The target is a bacterial sulfurtransferase, or possibly one domain of it, and the binder is a nanobody.

Target sequence: MSYTINGEEREVDSDGYLLEADFSDETVQVIAEAEGVVLTDAHWKIINYMRDKYRDDGHTPNFRNFMKDMAELMPNVDSKGMYDLFPKEGPAKQAVKIAGLPKPYGKGGY

Starting nanobody: QVQLVESGGGLVQVGGSLRLSCVVSGSLFSLHLVGWYRQAPGKRREMVADIYSDGTTDYAGSVKGRFTISRDNAKKTSYLQMNNVKPEDTGVYYCRLYPATSYWGQGTQVTVSS

Computed backbone of the complex, before any changes:
């Protein structure tokens, strides 16, 4: 399975994560549409946070650290609001997928 | 191409005020969330304030009540009003434009002196 991004086919795993990170804006728009997510400013804050973490650390944070960081980044959004923004598979997993990042590494991941 | 230019940094005394500006070119500014971040030496860049496209604002707890973010869509400019500054506010201040991938300004230095 693949997405078409900037005229190129990008391969995904069986869970729908890109095999290789793609930091383009089109990636986010394509995957969000496929996931049934209508992007808002709040979505983009969280997506760019995930991209920043991946770029800086080489991986995305575990769920506990993600939610701790969201309390700082998104002070007006509680846990329920996070699930409303990203309703499939919880807010961390879906945010990673839409951010165009590879599946989280399992041993410390989600 | 999108460019962001911060200005207004400098030396300010503890308890003083300073206003930072971020001028954006090459985008539909009114459709974007604008964020202000800061980085002290040896620390990671941290969120300071955000202003959403609808005018809604978020603040880091450490600056809430002292800093005010605003935007002027006609001038494609965001402002960060810093009041009652403290030594911990020292750092390089960056603006960031969302949803565009990783668009950051070059930064403006703010130094709080006693």
């Amino acid at each position: 399975m693949s997405y078409t991004i900037n005229g190129e086919e990008r391969e995904v795993d069986s869970d729908g994560y890109l095999l290789e990170a793609d930091f383009s804006d089109e990636t986010v728009q394509v995957i969000a549409e496929a996931e049934g997510v209508v992007l808002t400013d709040a979505h983009w804050k969280i997506i760019n946070y995930m991209r920043d973490k991946y770029r800086d650390d080489g991986h995305t944070p575990n769920f506990r650290n993600f939610m701790k960081d969201m309390a700082e980044l998104m002070p007006n959004v509680d846990s329920k609001g996070m699930y409303d923004l990203f309703p499939k598979e919880g807010p961390a997993k879906q945010a990673v997928k839409i951010a165009g990042l590879p599946k989280p590494y399992g041993k410390g991941g989600y | 191409q999108v460019q962001l230019v911060e200005s207004g940094g400098g030396l300010v005394q503890v308890g003083g005020s300073l206003r930072l500006s971020c001028v954006v070119s090459g985008s539909l500014f009114s459709l974007h969330l604008v964020g202000w971040y800061r980085q002290a030496p040896g620390k990671r860049r941290e969120m300071v304030a955000d202003i959403y496209s609808d005018g809604t604002t978020d603040y880091a707890g450490s600056v809430k009540g002292r800093f005010t973010i605003s935007r002027d869509n006609a001038k494609k400019t965001s402002y960060l009003q810093m009041n009652n500054v403290k030594p911990e506010d020292t750092g390089v201040y960056y603006c960031r434009l969302y949803p565009a991938t990783s668009y950051w300004g070059q930064g403006t230095q703010v130094t709080v002196s006693s």

Residues are numbered sequentially along each chain, without an antibody numbering scheme. All structures and outcomes here are computed predictions, with no measured affinities behind them.

The site is largely helical. Along one stretch the target presents D41, A42, W44, K45, N48, R51, D52, K53 and R55, a mixture of charges and nonpolar surface. Its residues F23 to D25 and E72 to N76 complete the site. The starting nanobody, our first working design, meets this surface with all three CDR loops and some framework. Mutations are always in the binder, and the residues they contact belong to the target.

The first variant combines L33Q and S102Y. L33 in CDR1 packs against the target's D41 and K45, while S102 in CDR3 only grazes N48. The variant ranks far worse, and no reliable bound pose emerges. Glutamine may be too polar to replace leucine against the stem of K45, or tyrosine too large for its place.

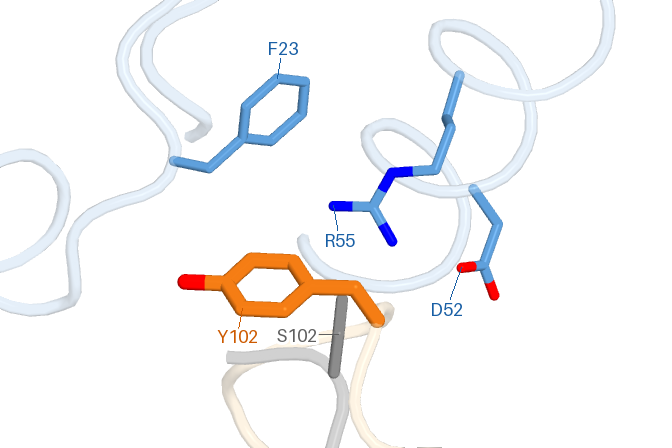
S102Y beside target F23, D52 and R55, with the old side chain gray, the new one orange and target residues blue. Throughout, dashed lines are the polar contacts of just the one model drawn; the description keeps to bonds found in a majority of the models.

Next, L33S changes the same leucine, and R96P replaces the CDR3 arginine that forms a salt bridge with D52. The predicted loss is large, leaving the complex uncertain. Serine offers little packing surface, and proline both removes the charge and restricts the backbone, so either could be responsible.

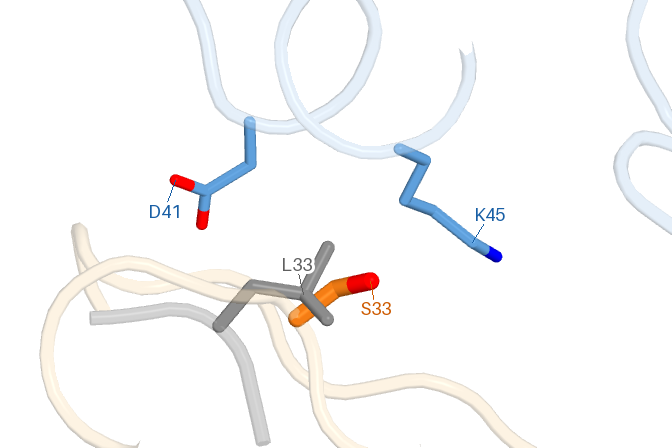
L33S with target D41 and K45.

S53P comes with R96S. In CDR2, S53 hydrogen-bonds to D41 through both backbone and side chain, and R96 pairs with D52. The modelled interface deteriorates sharply, with no dependable placement. Proline has neither an amide hydrogen nor a hydroxyl to donate, and serine cannot supply arginine's charge.

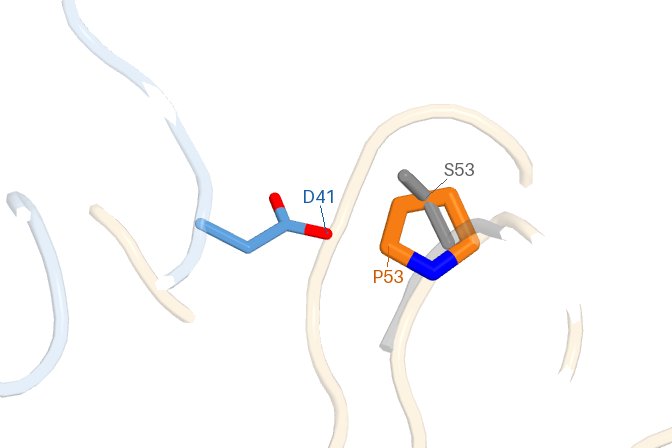
S53P near target D41, laid onto the earlier design's pose.

Y52D and Y59L change two CDR2 tyrosines. Y52 lies against D41 and A42, whereas Y59 just brushes P75. This variant is far inferior by the score and has no trustworthy pose. Exchanging a ring for a carboxylate beside the acidic D41 plausibly costs packing and adds repulsion.

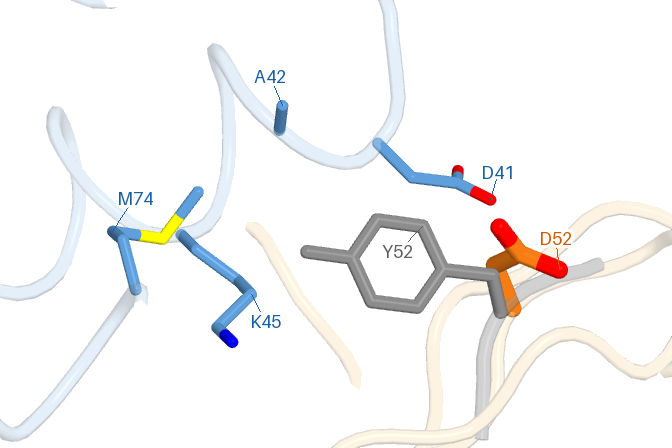
Y52D among target D41, A42, K45 and M74, superimposed on the earlier pose.

Y52H alters the same ring, together with D58K. The binder's D58 forms a salt bridge with K45, rests on P75 and hydrogen-bonds to N76. The pair is predicted to be very harmful, and the binder's position is unresolved. Lysine would bring like charge toward K45, although the smaller histidine ring may also contribute.

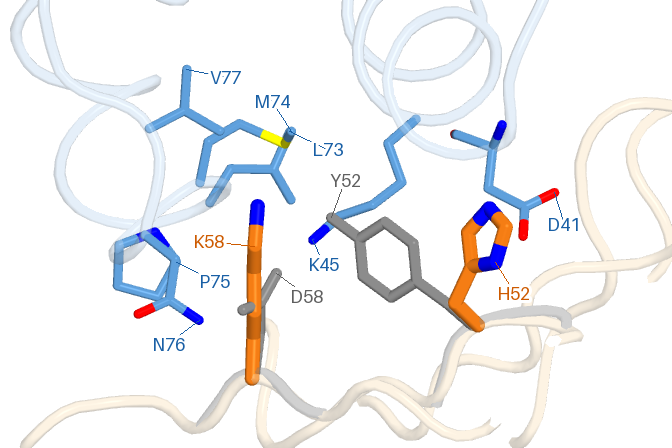
D58K and Y52H on the earlier pose, with target D41, K45 and L73 to V77.

Y52S and S53T alter the neighbors that respectively pack on and hydrogen-bond to D41. The result is a large predicted loss, without a credible complex. Threonine keeps a hydroxyl, so losing the ring is the likelier cause, though the two are not separated.

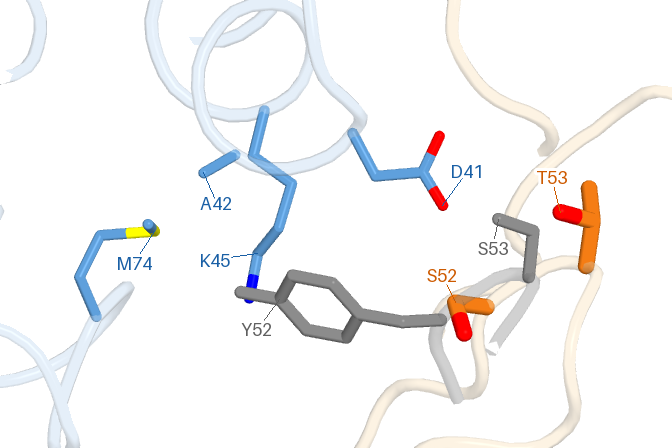
Y52S and S53T with target D41, A42, K45 and M74.

D50N joins Y52M. D50 in CDR2 lies against K45 and forms a salt bridge with it, while Y52 covers D41 and A42. The variant ranks much worse and yields no convincing pose. Asparagine keeps aspartate's shape without its charge, and flexible methionine may substitute poorly for a flat ring.

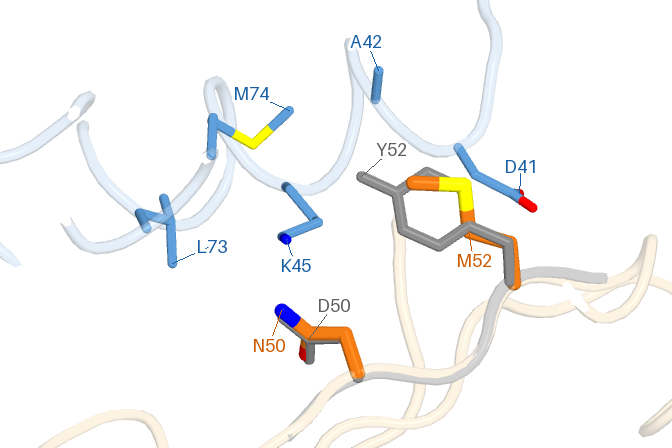
Y52M and D50N placed on the earlier pose, with target D41, A42, K45, L73 and M74.

Y52W enlarges the ring over D41 and A42, and T101L replaces a CDR3 threonine that lightly touches D25, N48, R51 and R55. The modelled interface deteriorates greatly, to the point of having no reliable geometry. Leucine may suit those polar neighbors badly, but this pair alone cannot assign the blame.

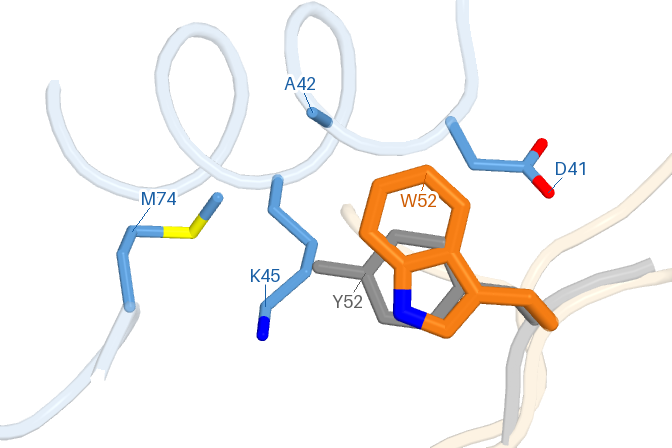
Y52W overlaid on the earlier pose, with target D41, A42, K45 and M74.

D50Y and T101K replace the aspartate paired with K45 and that same threonine. Together they are predicted to be very harmful, with no settled binding mode. Tyrosine gives up the salt bridge, while lysine could be repelled by R51 and R55.

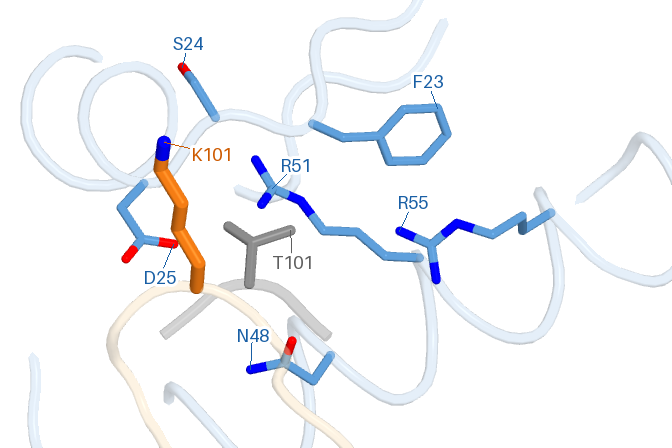
T101K set on the earlier pose, with target F23, S24, D25, N48, R51 and R55.

Now consider F29I with A100G. F29 in CDR1 has no persistent target contact, and A100 in CDR3 grazes D25 and N48. This variant ranks better and becomes the working design. I29 still makes no steady contact, but the backbones of G100 and S102 now hydrogen-bond to N48. Glycine's flexibility may let the loop settle closer, although an indirect effect of I29 cannot be excluded.

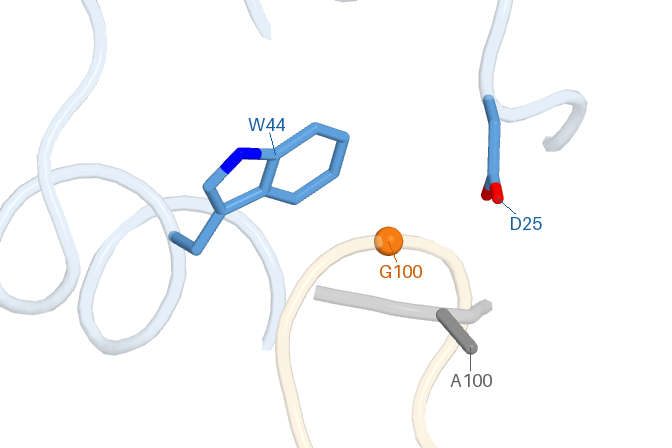
A100G with target D25 and W44.

L33I and Y59L change the leucine on D41 and K45 and the tyrosine at the edge of P75. The variant is inferior by the score, so neither is kept. Both new residues retain their predecessors' contacts, and Y52 gains packing on K45. CDR3, however, loses Y98's packing on N48, S102's bond to N48 and a bond from T101 to the F23 backbone. Isoleucine's branching might shift the neighboring loop, but the local contacts do not explain the result.

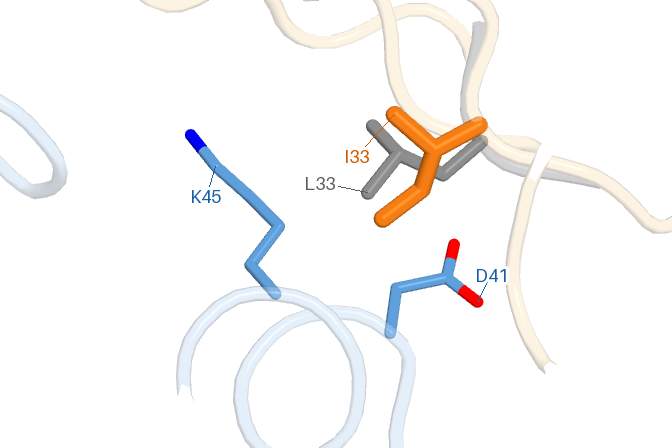
L33I with target D41 and K45.

Y52W returns, this time with S102L. In the working design, Y52 packs on D41 and A42 and hydrogen-bonds to K45, while the S102 backbone bonds to N48. The modelled interface improves, and both mutations are carried forward. W52 loses the bond to K45 but extends its packing to M74, and the L102 backbone bonds to R55 instead of N48.

Elsewhere, L33 gains a backbone bond to D41 and framework Y37 packs on L73. Against that, S53 loses its bonds to D41, D50 loses its packing on K45, and R96 approaches the like-charged R55. The broader ring may pay for these costs. Tryptophan is evidently acceptable here, which casts suspicion on T101L in the earlier pairing, though the background also differs.

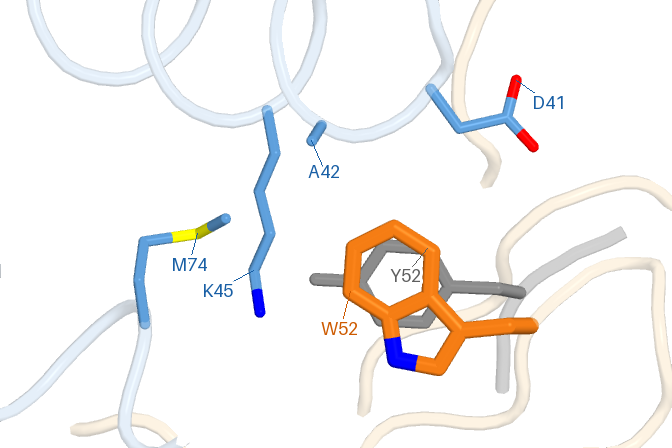
Y52W with target D41, A42, K45 and M74.

D50E and R96E alter two salt bridges, those with K45 and D52 respectively. The predicted loss is severe, and no pose can be trusted. E96 might relieve repulsion from R55, but it would face the acidic D52. The longer E50 may also fit poorly.

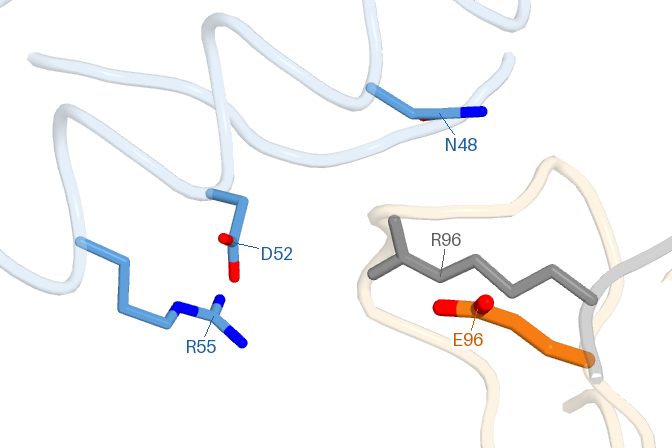
R96E with target N48, D52 and R55.

R96E is then paired with Y59I, combining the charge reversal opposite D52 with a change at the fringe of P75. Again the variant ranks far worse and lacks a dependable pose. Since Y59 contributes so little contact, the shared R96E is the stronger suspect.

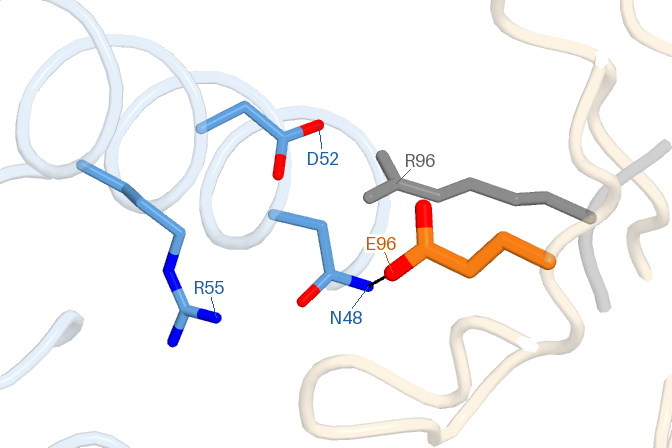
R96E and the surrounding target residues N48, D52 and R55.

L28E and L102A follow. L28 in CDR1 has no lasting contact, and L102 bonds to R55 through its backbone. This is a large predicted gain, and the variant becomes the working design. E28 likewise has no steady partner, but the A102 backbone returns to N48, T101 regains its bond to the F23 backbone, and framework W104 packs on D52. A small side chain probably lets CDR3 seat more closely, though the share due to E28 is unknown.

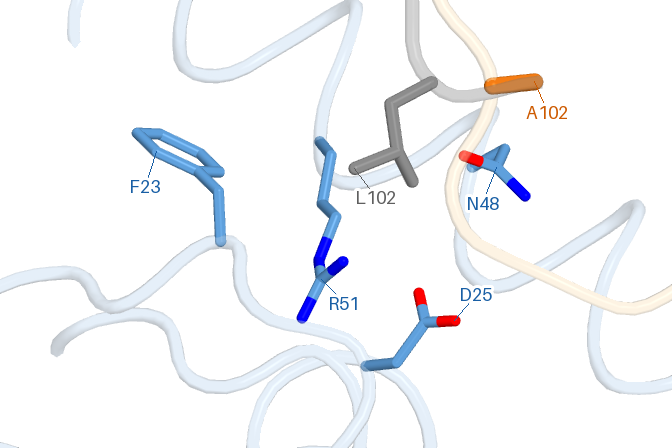
L102A with target F23, D25, N48 and R51.

Y98W and T101Y enlarge two CDR3 residues. Y98 packs on W44, K45 and N48, and T101 now hydrogen-bonds to F23, D25 and R51. The variant is far inferior by the score. W98 keeps W44 and N48 but loses K45. Y101 packs on F23, R51 and R55 and bonds to D52 and R55, abandoning threonine's network.

Other contacts shift too. The binder's R44 gains a salt bridge with D57, W52 reaches K45 and S53 bonds to D41, while L33's bond to D41, M47's packing on P75 and D58's packing on N76 disappear. The added bulk seems to displace the binder, and the new contacts apparently do not compensate.

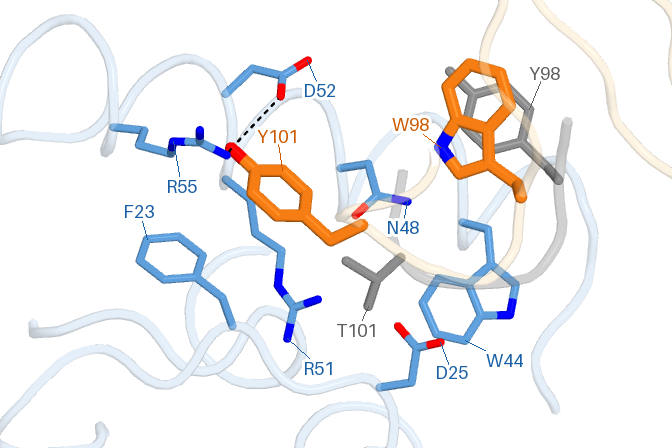
T101Y and Y98W with target F23, D25, W44, N48, R51, D52 and R55.

L33N comes with G100V. L33 packs on D41 and K45 and bonds to D41 through its backbone, while the G100 backbone bonds to N48. The modelled interface deteriorates badly, leaving no reliable pose. Asparagine may weaken the packing, and branched valine may obstruct a turn that glycine permits.

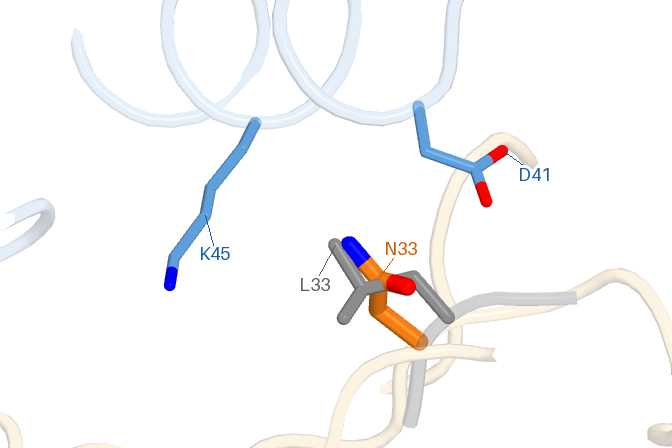
L33N with target D41 and K45.

The best design overall therefore carries L28E, F29I, Y52W, A100G and S102A, the last reached by way of leucine. It ranks far better than the start, and its interface is predicted with confidence.

Final nanobody: QVQLVESGGGLVQVGGSLRLSCVVSGSEISLHLVGWYRQAPGKRREMVADIWSDGTTDYAGSVKGRFTISRDNAKKTSYLQMNNVKPEDTGVYYCRLYPGTAYWGQGTQVTVSS

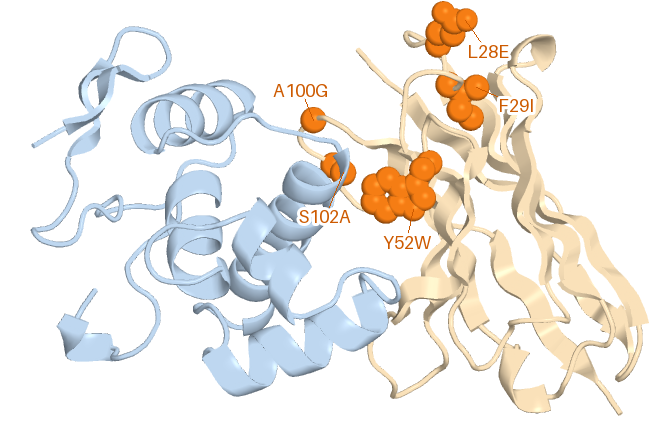
The final complex, with the target pale blue, the binder pale orange and side chains that differ from the start as orange spheres.

Because mutations came in pairs, the lessons for single positions remain inferences. The predictions favor a binder that covers the target's D41, A42 and K45 with leucine at 33 and a large aromatic at 52, where tryptophan also reaches M74. They favor complementary charges, with binder D50 facing K45 and R96 facing D52, and they retain D58 against N76. Binder Y98 and P99 cover the target's W44, while framework Y37 and M47 cover L73.

At positions 100 to 102, the predictions favor small residues: glycine and alanine whose backbones reach N48, flanking a threonine that bonds to F23, D25 and R51. They argue against polar replacements at 33, smaller side chains at 52, lost or reversed charges at 50, 58 and 96, and added bulk at the tip of CDR3.